# Nanobody mutations against a Bacteroidota plasmid stabilization protein

The target was a plasmid stabilization protein from Bacteroidota, or possibly one domain of it.

Target sequence: MEKIIIYLPEVRIYFNDLMDVLFKQEYFGFMDSAEEYVLKIKSFIEENIATFPAKNTPVELQQYGEKYLTYKANEHTSWYIFFSQIEQNYFIKFITNNHTSLAAKLNIDY

Starting nanobody (VHH): QVQLVESGGGLVQAGDSLRLSCAASGRASDNSAIGWFRQALGKEREFVAVITNIFDWTYYTDSVKGRFTISRDNAKNTVYLQMNSLKPEDTAVYYCARTERLRLRGPELPSGYDYWGQGTQVTVSS

Predicted complex (target, then binder):
């Protein structure tokens, strides 16, 4: 049975806001586009969420889902993708990166 | 094979609204995007708006922001351009175009698009 990945509205809005920021700031001097950057995050989720050992979400952040994935985009930026799972359905509920104050609550060694 | 067919053009008065449709065939990749361009008589084709397949991200040229809205209906495989508060300077042939990969400098450049429709005329009288 194939997995089903559902991006909740807040996450879809987040990705759109991210593309706006990246596009307007010309962040991708050597990269193709903001769309390509977001696609890499999306592809990571879809390729790894069923097989990669996700970490347990700390109690302070449980409202965002029971587990999270870490995607290291480059030397300076890691993305944290929070989700809940019911059978083969994965609900992507929240995303943030290591530059936010919320990421400090993950109690991880940077 | 990708084919794009525009419809919905016509003659309207300043201040009116009009909705253009771009019916697309063929499978779209996650990297694909559909844009609208327009070409007024004697001018070069200029960018109007784009919508991506990934998360429906949109981008507009400044002169249409707040007046035009691009959207997609995946069930009908159709992209729409809702044009409100039309002005005589919006008069042009409108083309939809599709790229398999949107680039940093690509949304505004016609050369970044791989497939083009035949165009639909929009004429806005004063």
């Amino acid at each position: 049975m194939e997995k089903i990945i559902i991006y909740l509205p807040e996450v879809r809005i987040y990705f759109n806001d991210l593309m706006d920021v990246l596009f307007k700031q010309e962040y991708f001097g050597f990269m193709d586009s903001a769309e390509e950057y977001v696609l890499k995050i999306k592809s990571f989720i879809e390729e790894n969420i069923a097989t990669f050992p996700a970490k347990n979400t700390p109690v302070e952040l449980q409202q965002y889902g029971e587990k999270y994935l870490t995607y290291k985009a480059n030397e300076h930026t890691s993305w944290y993708i929070f989700f809940s799972q019911i059978e083969q359905n994965y609900f992507i509920k929240f995303i943030t990166n290591n530059h936010t104050s919320l990421a400090a609550k993950l109690n991880i060694d940077y | 094979q990708v084919q794009l067919v525009e419809s919905g053009g016509g003659l309207v008065q300043a201040g009116d609204s009009l909705r253009l449709s771009c019916a697309a065939s063929g499978r779209a990749s996650d990297n694909s995007a559909i844009g609208w361009f327009r070409q007024a008589l004697g001018k070069e084709r200029e960018f109007v708006a784009v919508i991506t397949n990934i998360f429906d991200w949109t981008y507009y040229t400044d002169s249409v922001k707040g007046r035009f809205t691009i959207s997609r209906d995946n069930a009908k495989n159709t992209v729409y351009l809702q044009m409100n508060s039309l002005k005589p300077e919006d008069t042009a042939v409108y083309y939809c175009a599709r790229t398999e990969r949107l680039r940093l400098r690509g949304p505004e450049l016609p050369s970044g698009y791989d497939y083009w429709g035949q165009g639909t005329q929009v004429t806005v009288s004063s």

The site was largely helical, with hydrophobic F15, M19, F23, V38 and L39 among charged residues such as R12, D20, E35 and K42. The binder initially set I54, F55 and W57 of CDR2 against these helices, with CDR1 near target L39 and CDR3 reaching the target loop at D32 and S33. Numbering is sequential along each chain and follows no antibody scheme.

Every structure and outcome here reflects a computed prediction, not a laboratory measurement.

## L104S

The L104S mutation in CDR3 boosted predicted affinity and was carried forward. Leucine had rested against target F28, D32 and S33, whereas serine touched only S33. A small polar residue may have suited this partly polar loop better, though the contacts alone did not explain the gain.

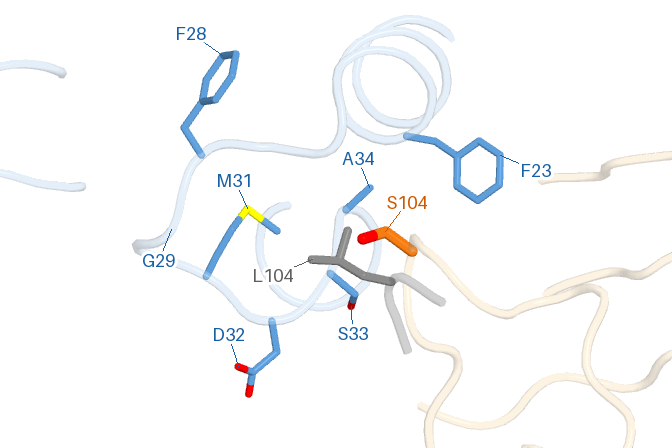
L104S near target F28, D32 and S33, with the old side chain gray, the new one orange and target residues blue. The close-ups each come from a single predicted structure, whose polar contacts are dashed; the text follows the consensus of the predictions, so the two can differ.

## T52A and F55Y

T52A with F55Y, both in CDR2, was a probable large impairment. The variant could not be placed reliably. T52 had touched target E35, while F55 had nestled among target Y7, R12, F15, V38 and K42. An added hydroxyl may have been hard to bury there, but neither mutation was tested alone.

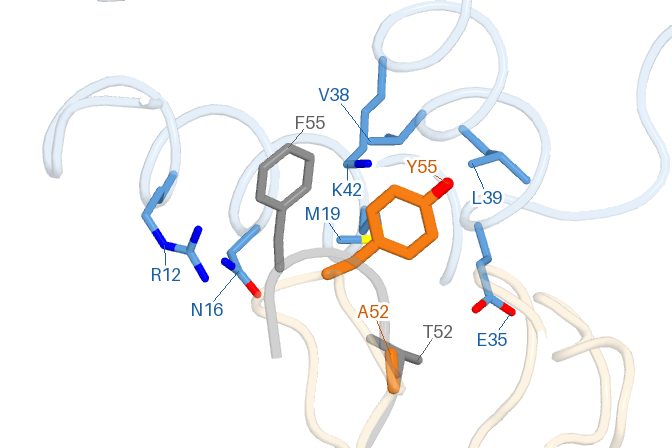
T52A and F55Y laid onto the earlier pose, near target R12, E35 and V38.

## D30H and R105L

With D30H in CDR1 and R105L in CDR3, the binder was predicted to underperform the running best. H30 touched target L39 but lacked the aspartate's salt bridge to target K42, a plausible cost. Position 105 had no consistent partner either way. CDR2 also lost contacts, including the W57 backbone hydrogen bond to target N16.

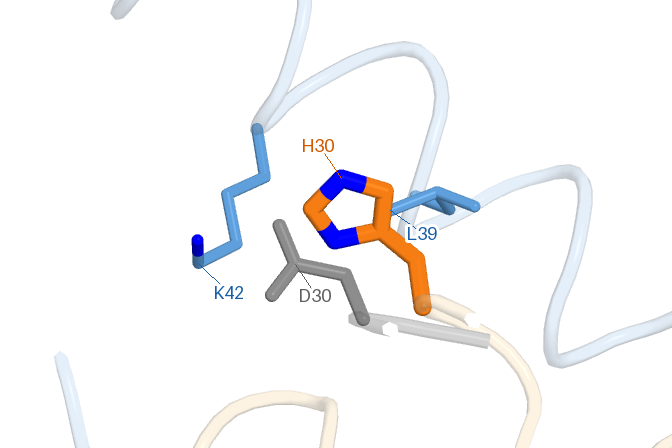
D30H beside target L39 and K42.

## D56K

The D56K mutation in CDR2 severely compromised predicted affinity. D56 had formed a salt bridge with target R12, and the variant had no dependable pose. Reversing the charge probably turned that attraction into repulsion.

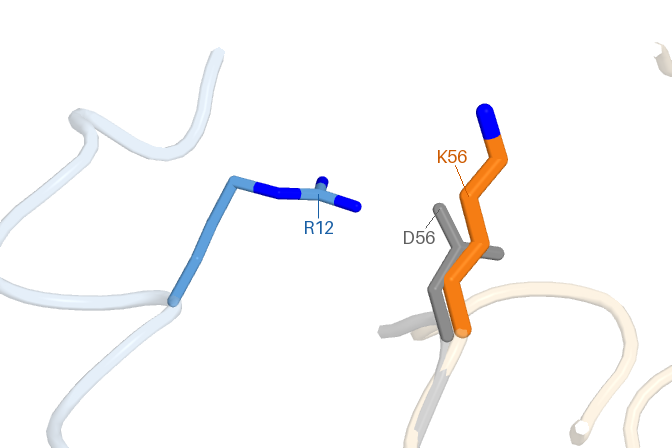
D56K laid onto the earlier pose beside target R12.

## F55L

F55L in CDR2 was a probable impairment. The pose shifted, and leucine lay against target M19, E35, V38 and L39, away from Y7, R12 and F15. Its backbone hydrogen bond moved from target N16 to E35, and binder D30 lost its salt bridge. The flat aromatic ring seemed to hold CDR2 in a position that the smaller, branched leucine could not maintain.

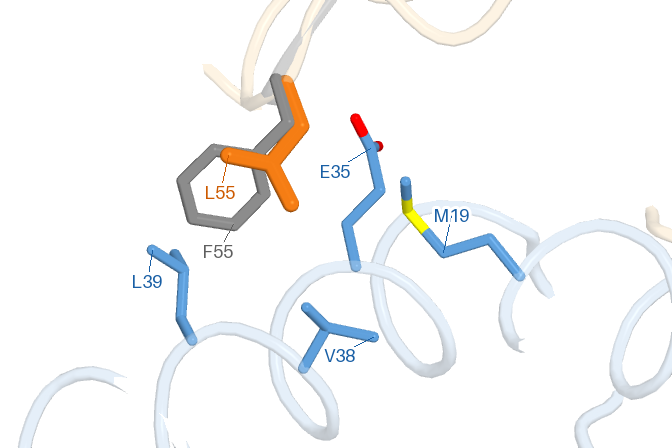
F55L near target M19, E35, V38 and L39, with the old binder laid onto the new pose.

## D30F and S104L

With D30F in CDR1 and S104L in CDR3, the binder fell far below the running best in the prediction, and its placement was uncertain. Phenylalanine removed the charge that had paired with target K42, while leucine undid the favorable serine beside target S33. Either could have contributed.

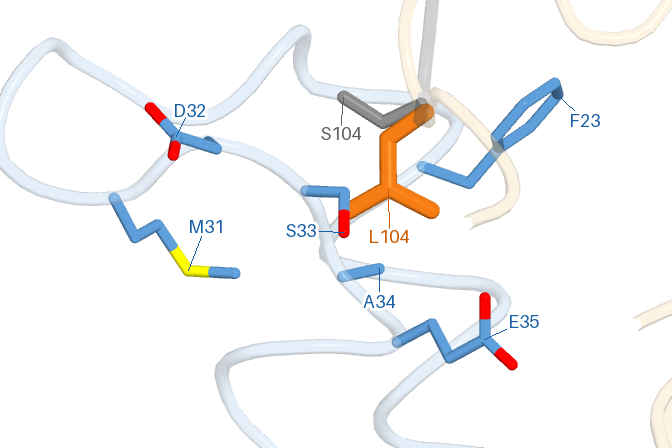
S104L laid onto the earlier pose, near target F23, D32 and S33.

## F55I and L102R

The F55I and L102R mutations sharply reduced expected affinity, and no trustworthy pose emerged. Isoleucine removed the CDR2 ring that had met target Y7 and F15. Arginine added length and charge in CDR3, where the L102 backbone had hydrogen-bonded to target S33. Their effects could not be separated.

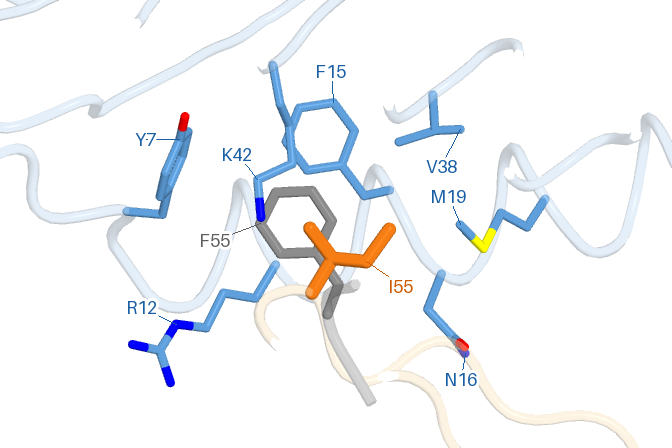
F55I among target Y7, R12, F15 and V38.

## Y59W and R101P

Y59W with R101P was a probable major setback, leaving the binding geometry unresolved. Y59 in CDR2 had leaned on target F23, and R101 in CDR3 had paired with target E36. Tryptophan may have crowded the first contact, while proline removed the charge and may have distorted the loop.

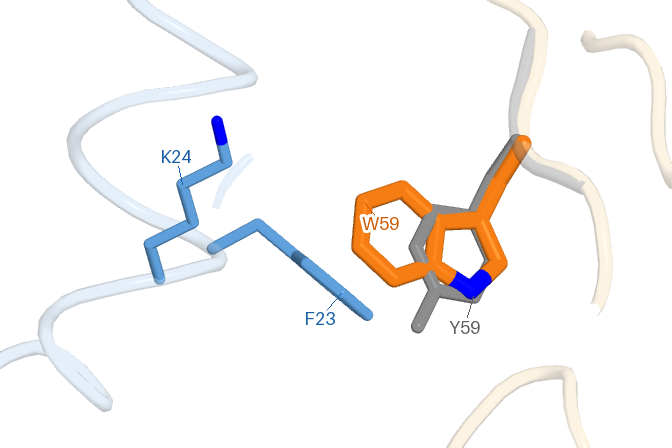
Y59W laid onto the earlier pose beside target F23 and K24.

## F55Y and Y59M

With F55Y and Y59M in CDR2, the binder was predicted to trail the running best badly and could not be positioned with confidence. Methionine replaced the ring that had touched target F23. Both pairs containing F55Y had now fared poorly, suggesting, without isolating the cause, that a hydroxyl was unwelcome near target F15 and V38.

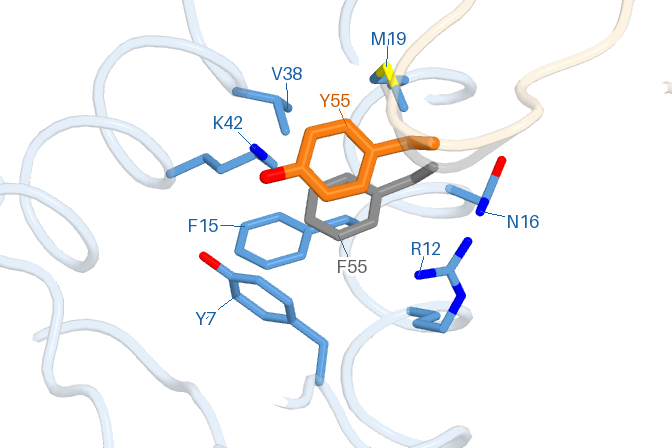
F55Y laid onto the earlier pose, among target Y7, F15 and V38.

## N31Y and R105Y

The N31Y and R105Y mutations lowered predicted affinity. In CDR1, N31 had grazed target E35 and L39, and tyrosine settled against L39. In CDR3, the previously unengaged position 105 only brushed target G29. Binder T52 lost its contact with target E35, so the added aromatic bulk apparently bought little.

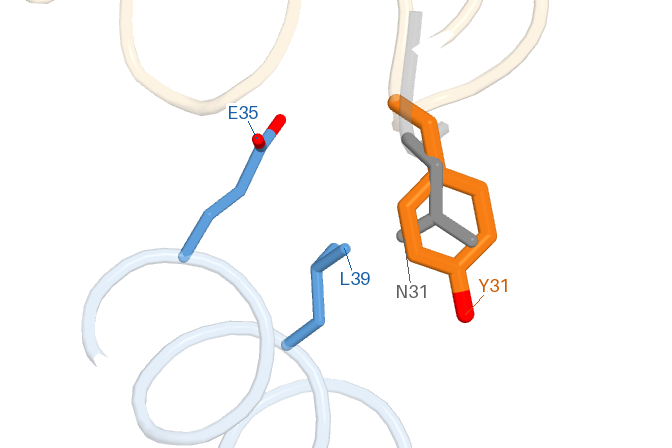
N31Y beside target E35 and L39.

## S104L and R105G

S104L with R105G in CDR3 was a probable severe impairment, with no reliable pose. Leucine again displaced the serine next to target S33. R105 had held no steady contact, so any cost of glycine may have come from loosening the loop.

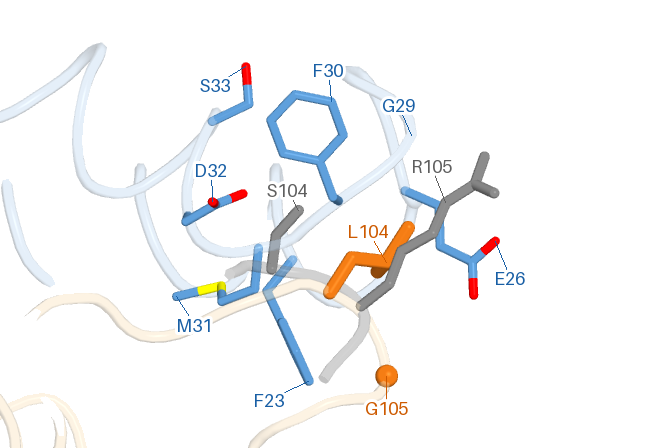
S104L and R105G near target F23, E26, D32 and S33.

## R105S and P107L

With R105S and P107L in CDR3, the binder far outperformed the running best in the prediction, and both joined L104S. The new residues touched little: S105 skimmed target Y27, and L107 gave up the proline's contact with target F23.

Their neighbors changed more. Binder L102 now met target F23, while binder R103 gained a salt bridge to target E26 and a hydrogen bond to the target D32 backbone. These apparently outweighed the loss of the binder's D30 salt bridge and of its T52 and I54 contacts with target E35. Removing proline may have let CDR3 settle differently, although the mutations came together.

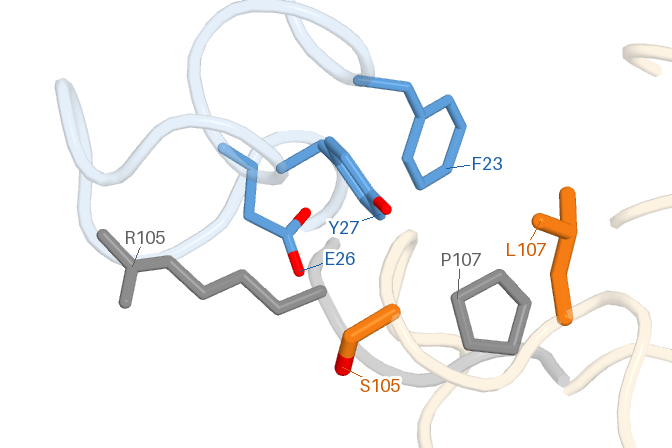
P107L and R105S near target F23, E26 and Y27.

## L102F

The L102F mutation in CDR3 compromised modelled affinity. Phenylalanine still touched target F23 but lost the backbone hydrogen bond to target E35. Binder S104 parted from target Y27, and target M19 exchanged contact with binder I54 for F55. The larger ring probably disturbed the surrounding fit.

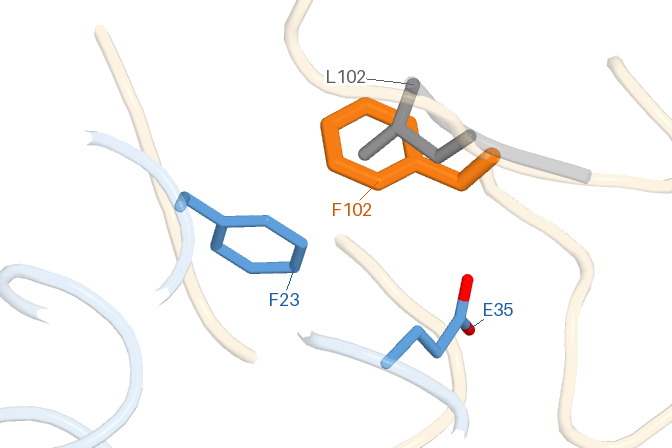
L102F beside target F23 and E35.

## I54V and L102N

I54V with L102N was a probable large impairment. In a shifted pose, the shorter V54 in CDR2 kept target M19, V38 and L39 but traded K42 for E35. N102 in CDR3 had no stable partner, and binder R103 lost its bonds to target E26 and D32. A polar amide was likely a poor substitute for leucine against target F23, though valine may have shared the blame.

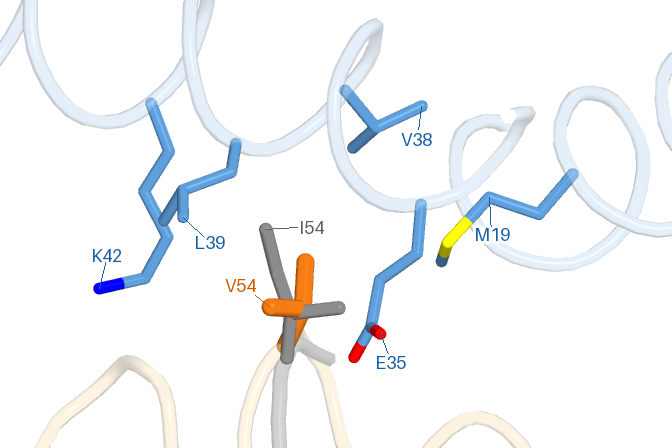
I54V among target M19, E35, V38, L39 and K42.

## I54L and S104L

With I54L in CDR2 and S104L in CDR3, the binder was predicted to fall well short of the running best, a large loss. L54 traded target M19 for E35. By this stage S104 had been touching target F23, E26 and Y27 and hydrogen-bonding to the latter two, whereas leucine kept only F23. Binder L102 and R103 also lost contacts. The missing hydroxyl was a plausible cause, but was not isolated.

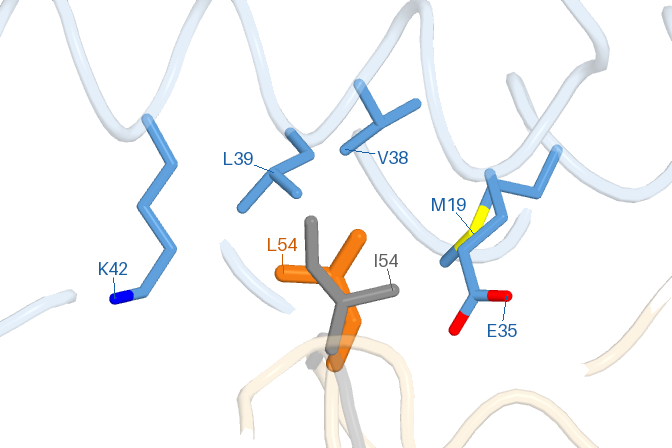
I54L among target M19, E35, V38, L39 and K42.

## W57V

The W57V mutation in CDR2 greatly weakened predicted binding and left no credible pose. Tryptophan had covered target N16, M19 and F23 while hydrogen-bonding to D20. Valine offered neither the broad surface nor a side-chain donor, which probably explained the loss.

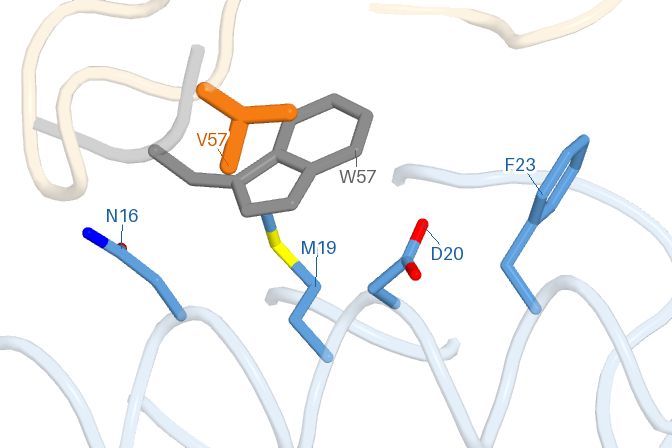
W57V near target N16, M19, D20 and F23.

## S32G and S105R

S32G with S105R was a probable improvement, and both were kept. In CDR1, serine had only grazed target E35, whereas glycine made a backbone hydrogen bond to it, perhaps by allowing a closer approach. The restored R105 in CDR3 lay along target Y27 and hydrogen-bonded to its backbone. Binder D30 regained its bridge to target K42, though near the like-charged E46, and binder T52 met target M19.

Arginine had lacked a steady partner at 105 earlier, so its contribution seemed to depend on the surrounding loop. Neither mutation could take sole credit.

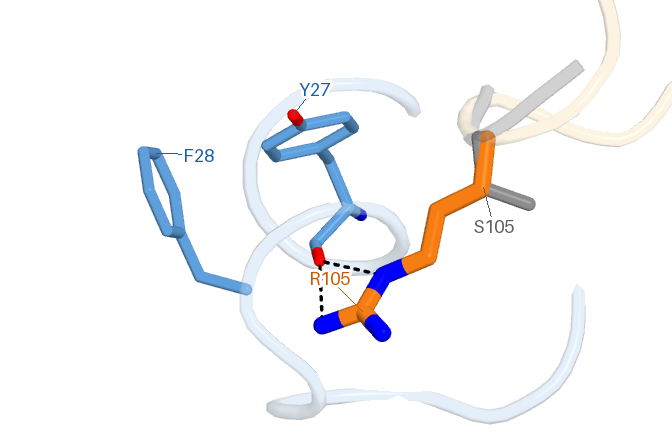
S105R beside target Y27 and F28.

## S104G

With S104G in CDR3, the binder was predicted to underperform the running best by a wide margin. Glycine lost serine's hydrogen bonds to target E26 and Y27 and only skimmed F23, S33 and E35. Binder L102 left target F23, and binder G32 lost its hydrogen bond. This single change suggested that serine helped organize the loop, and that smallness alone was insufficient.

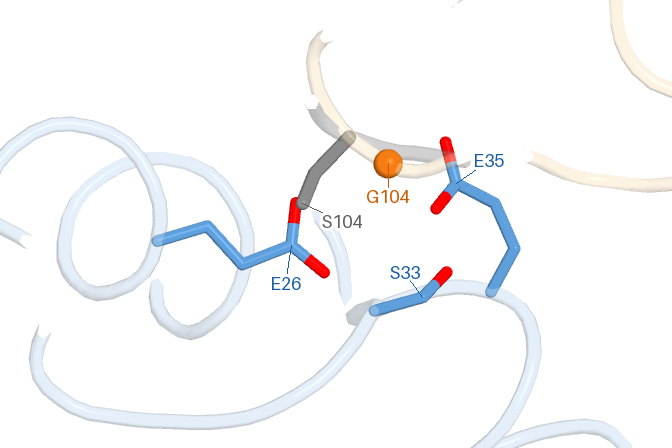
S104G near target E26, S33 and E35, with the old binder laid onto the new pose.

## L102I and R103G

The L102I and R103G mutations in CDR3 heavily compromised computed affinity. I102 touched target E35 instead of F23. G103 made a backbone hydrogen bond to target S33 but lost arginine's bonds to E26 and D32, and binder T52 and I54 both left target M19. Lost charge, added flexibility and altered branching could each have mattered.

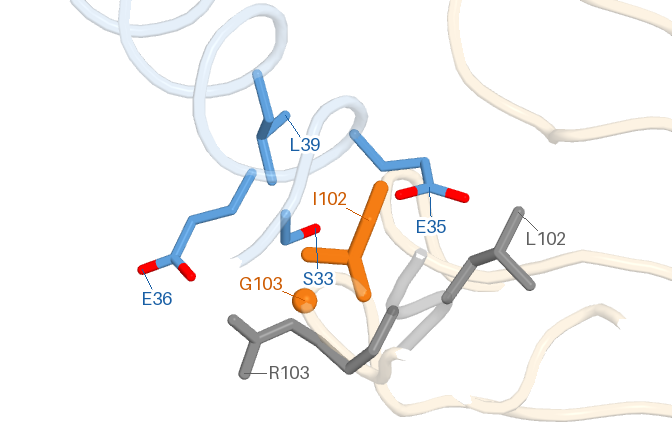
R103G and L102I near target S33, E35, E36 and L39, with the old binder laid onto the new pose.

## S32G, L104S and P107L: what the predictions favored

The best design overall came from the S32G and S105R step. It differed from the start by S32G, L104S and P107L, ranked far above it, and had a confidently predicted interface.

Final sequence: QVQLVESGGGLVQAGDSLRLSCAASGRASDNGAIGWFRQALGKEREFVAVITNIFDWTYYTDSVKGRFTISRDNAKNTVYLQMNSLKPEDTAVYYCARTERLRSRGLELPSGYDYWGQGTQVTVSS

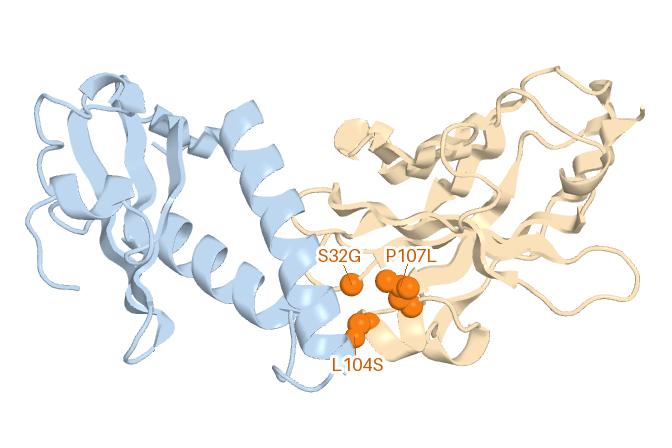
The whole final complex, with the target pale blue, the binder pale orange and side chains differing from the start as orange spheres.

Against the target's helices, the predictions favored a hydrophobic CDR2: isoleucine at 54 on target M19, V38 and L39, phenylalanine at 55 beside target Y7 and F15, and tryptophan at 57 spanning target M19 and F23 while bonding to D20. Acidic residues at binder 30 and 56 appeared to suit target K42 and R12, although the R12 bridge was absent from the final contacts. Glycine at 32 offered a backbone bond to target E35.

In CDR3, they favored leucine at 102 against target F23, arginine at 103 for target E26 and D32, serine at 104 bonding to target E26 and Y27, and arginine at 105 along Y27. Leucine at 107 accompanied this arrangement without a steady contact of its own.

The clearest changes to avoid, each tested alone, were shrinking the aromatics at binder 55 or 57, reversing the charge at 56, enlarging 102 to phenylalanine and reducing 104 to glycine. Leucine at 104 was also consistently disfavored. The evidence against tyrosine at 55, or against replacing binder D30, I54 or R103, came only from paired mutations and was less certain.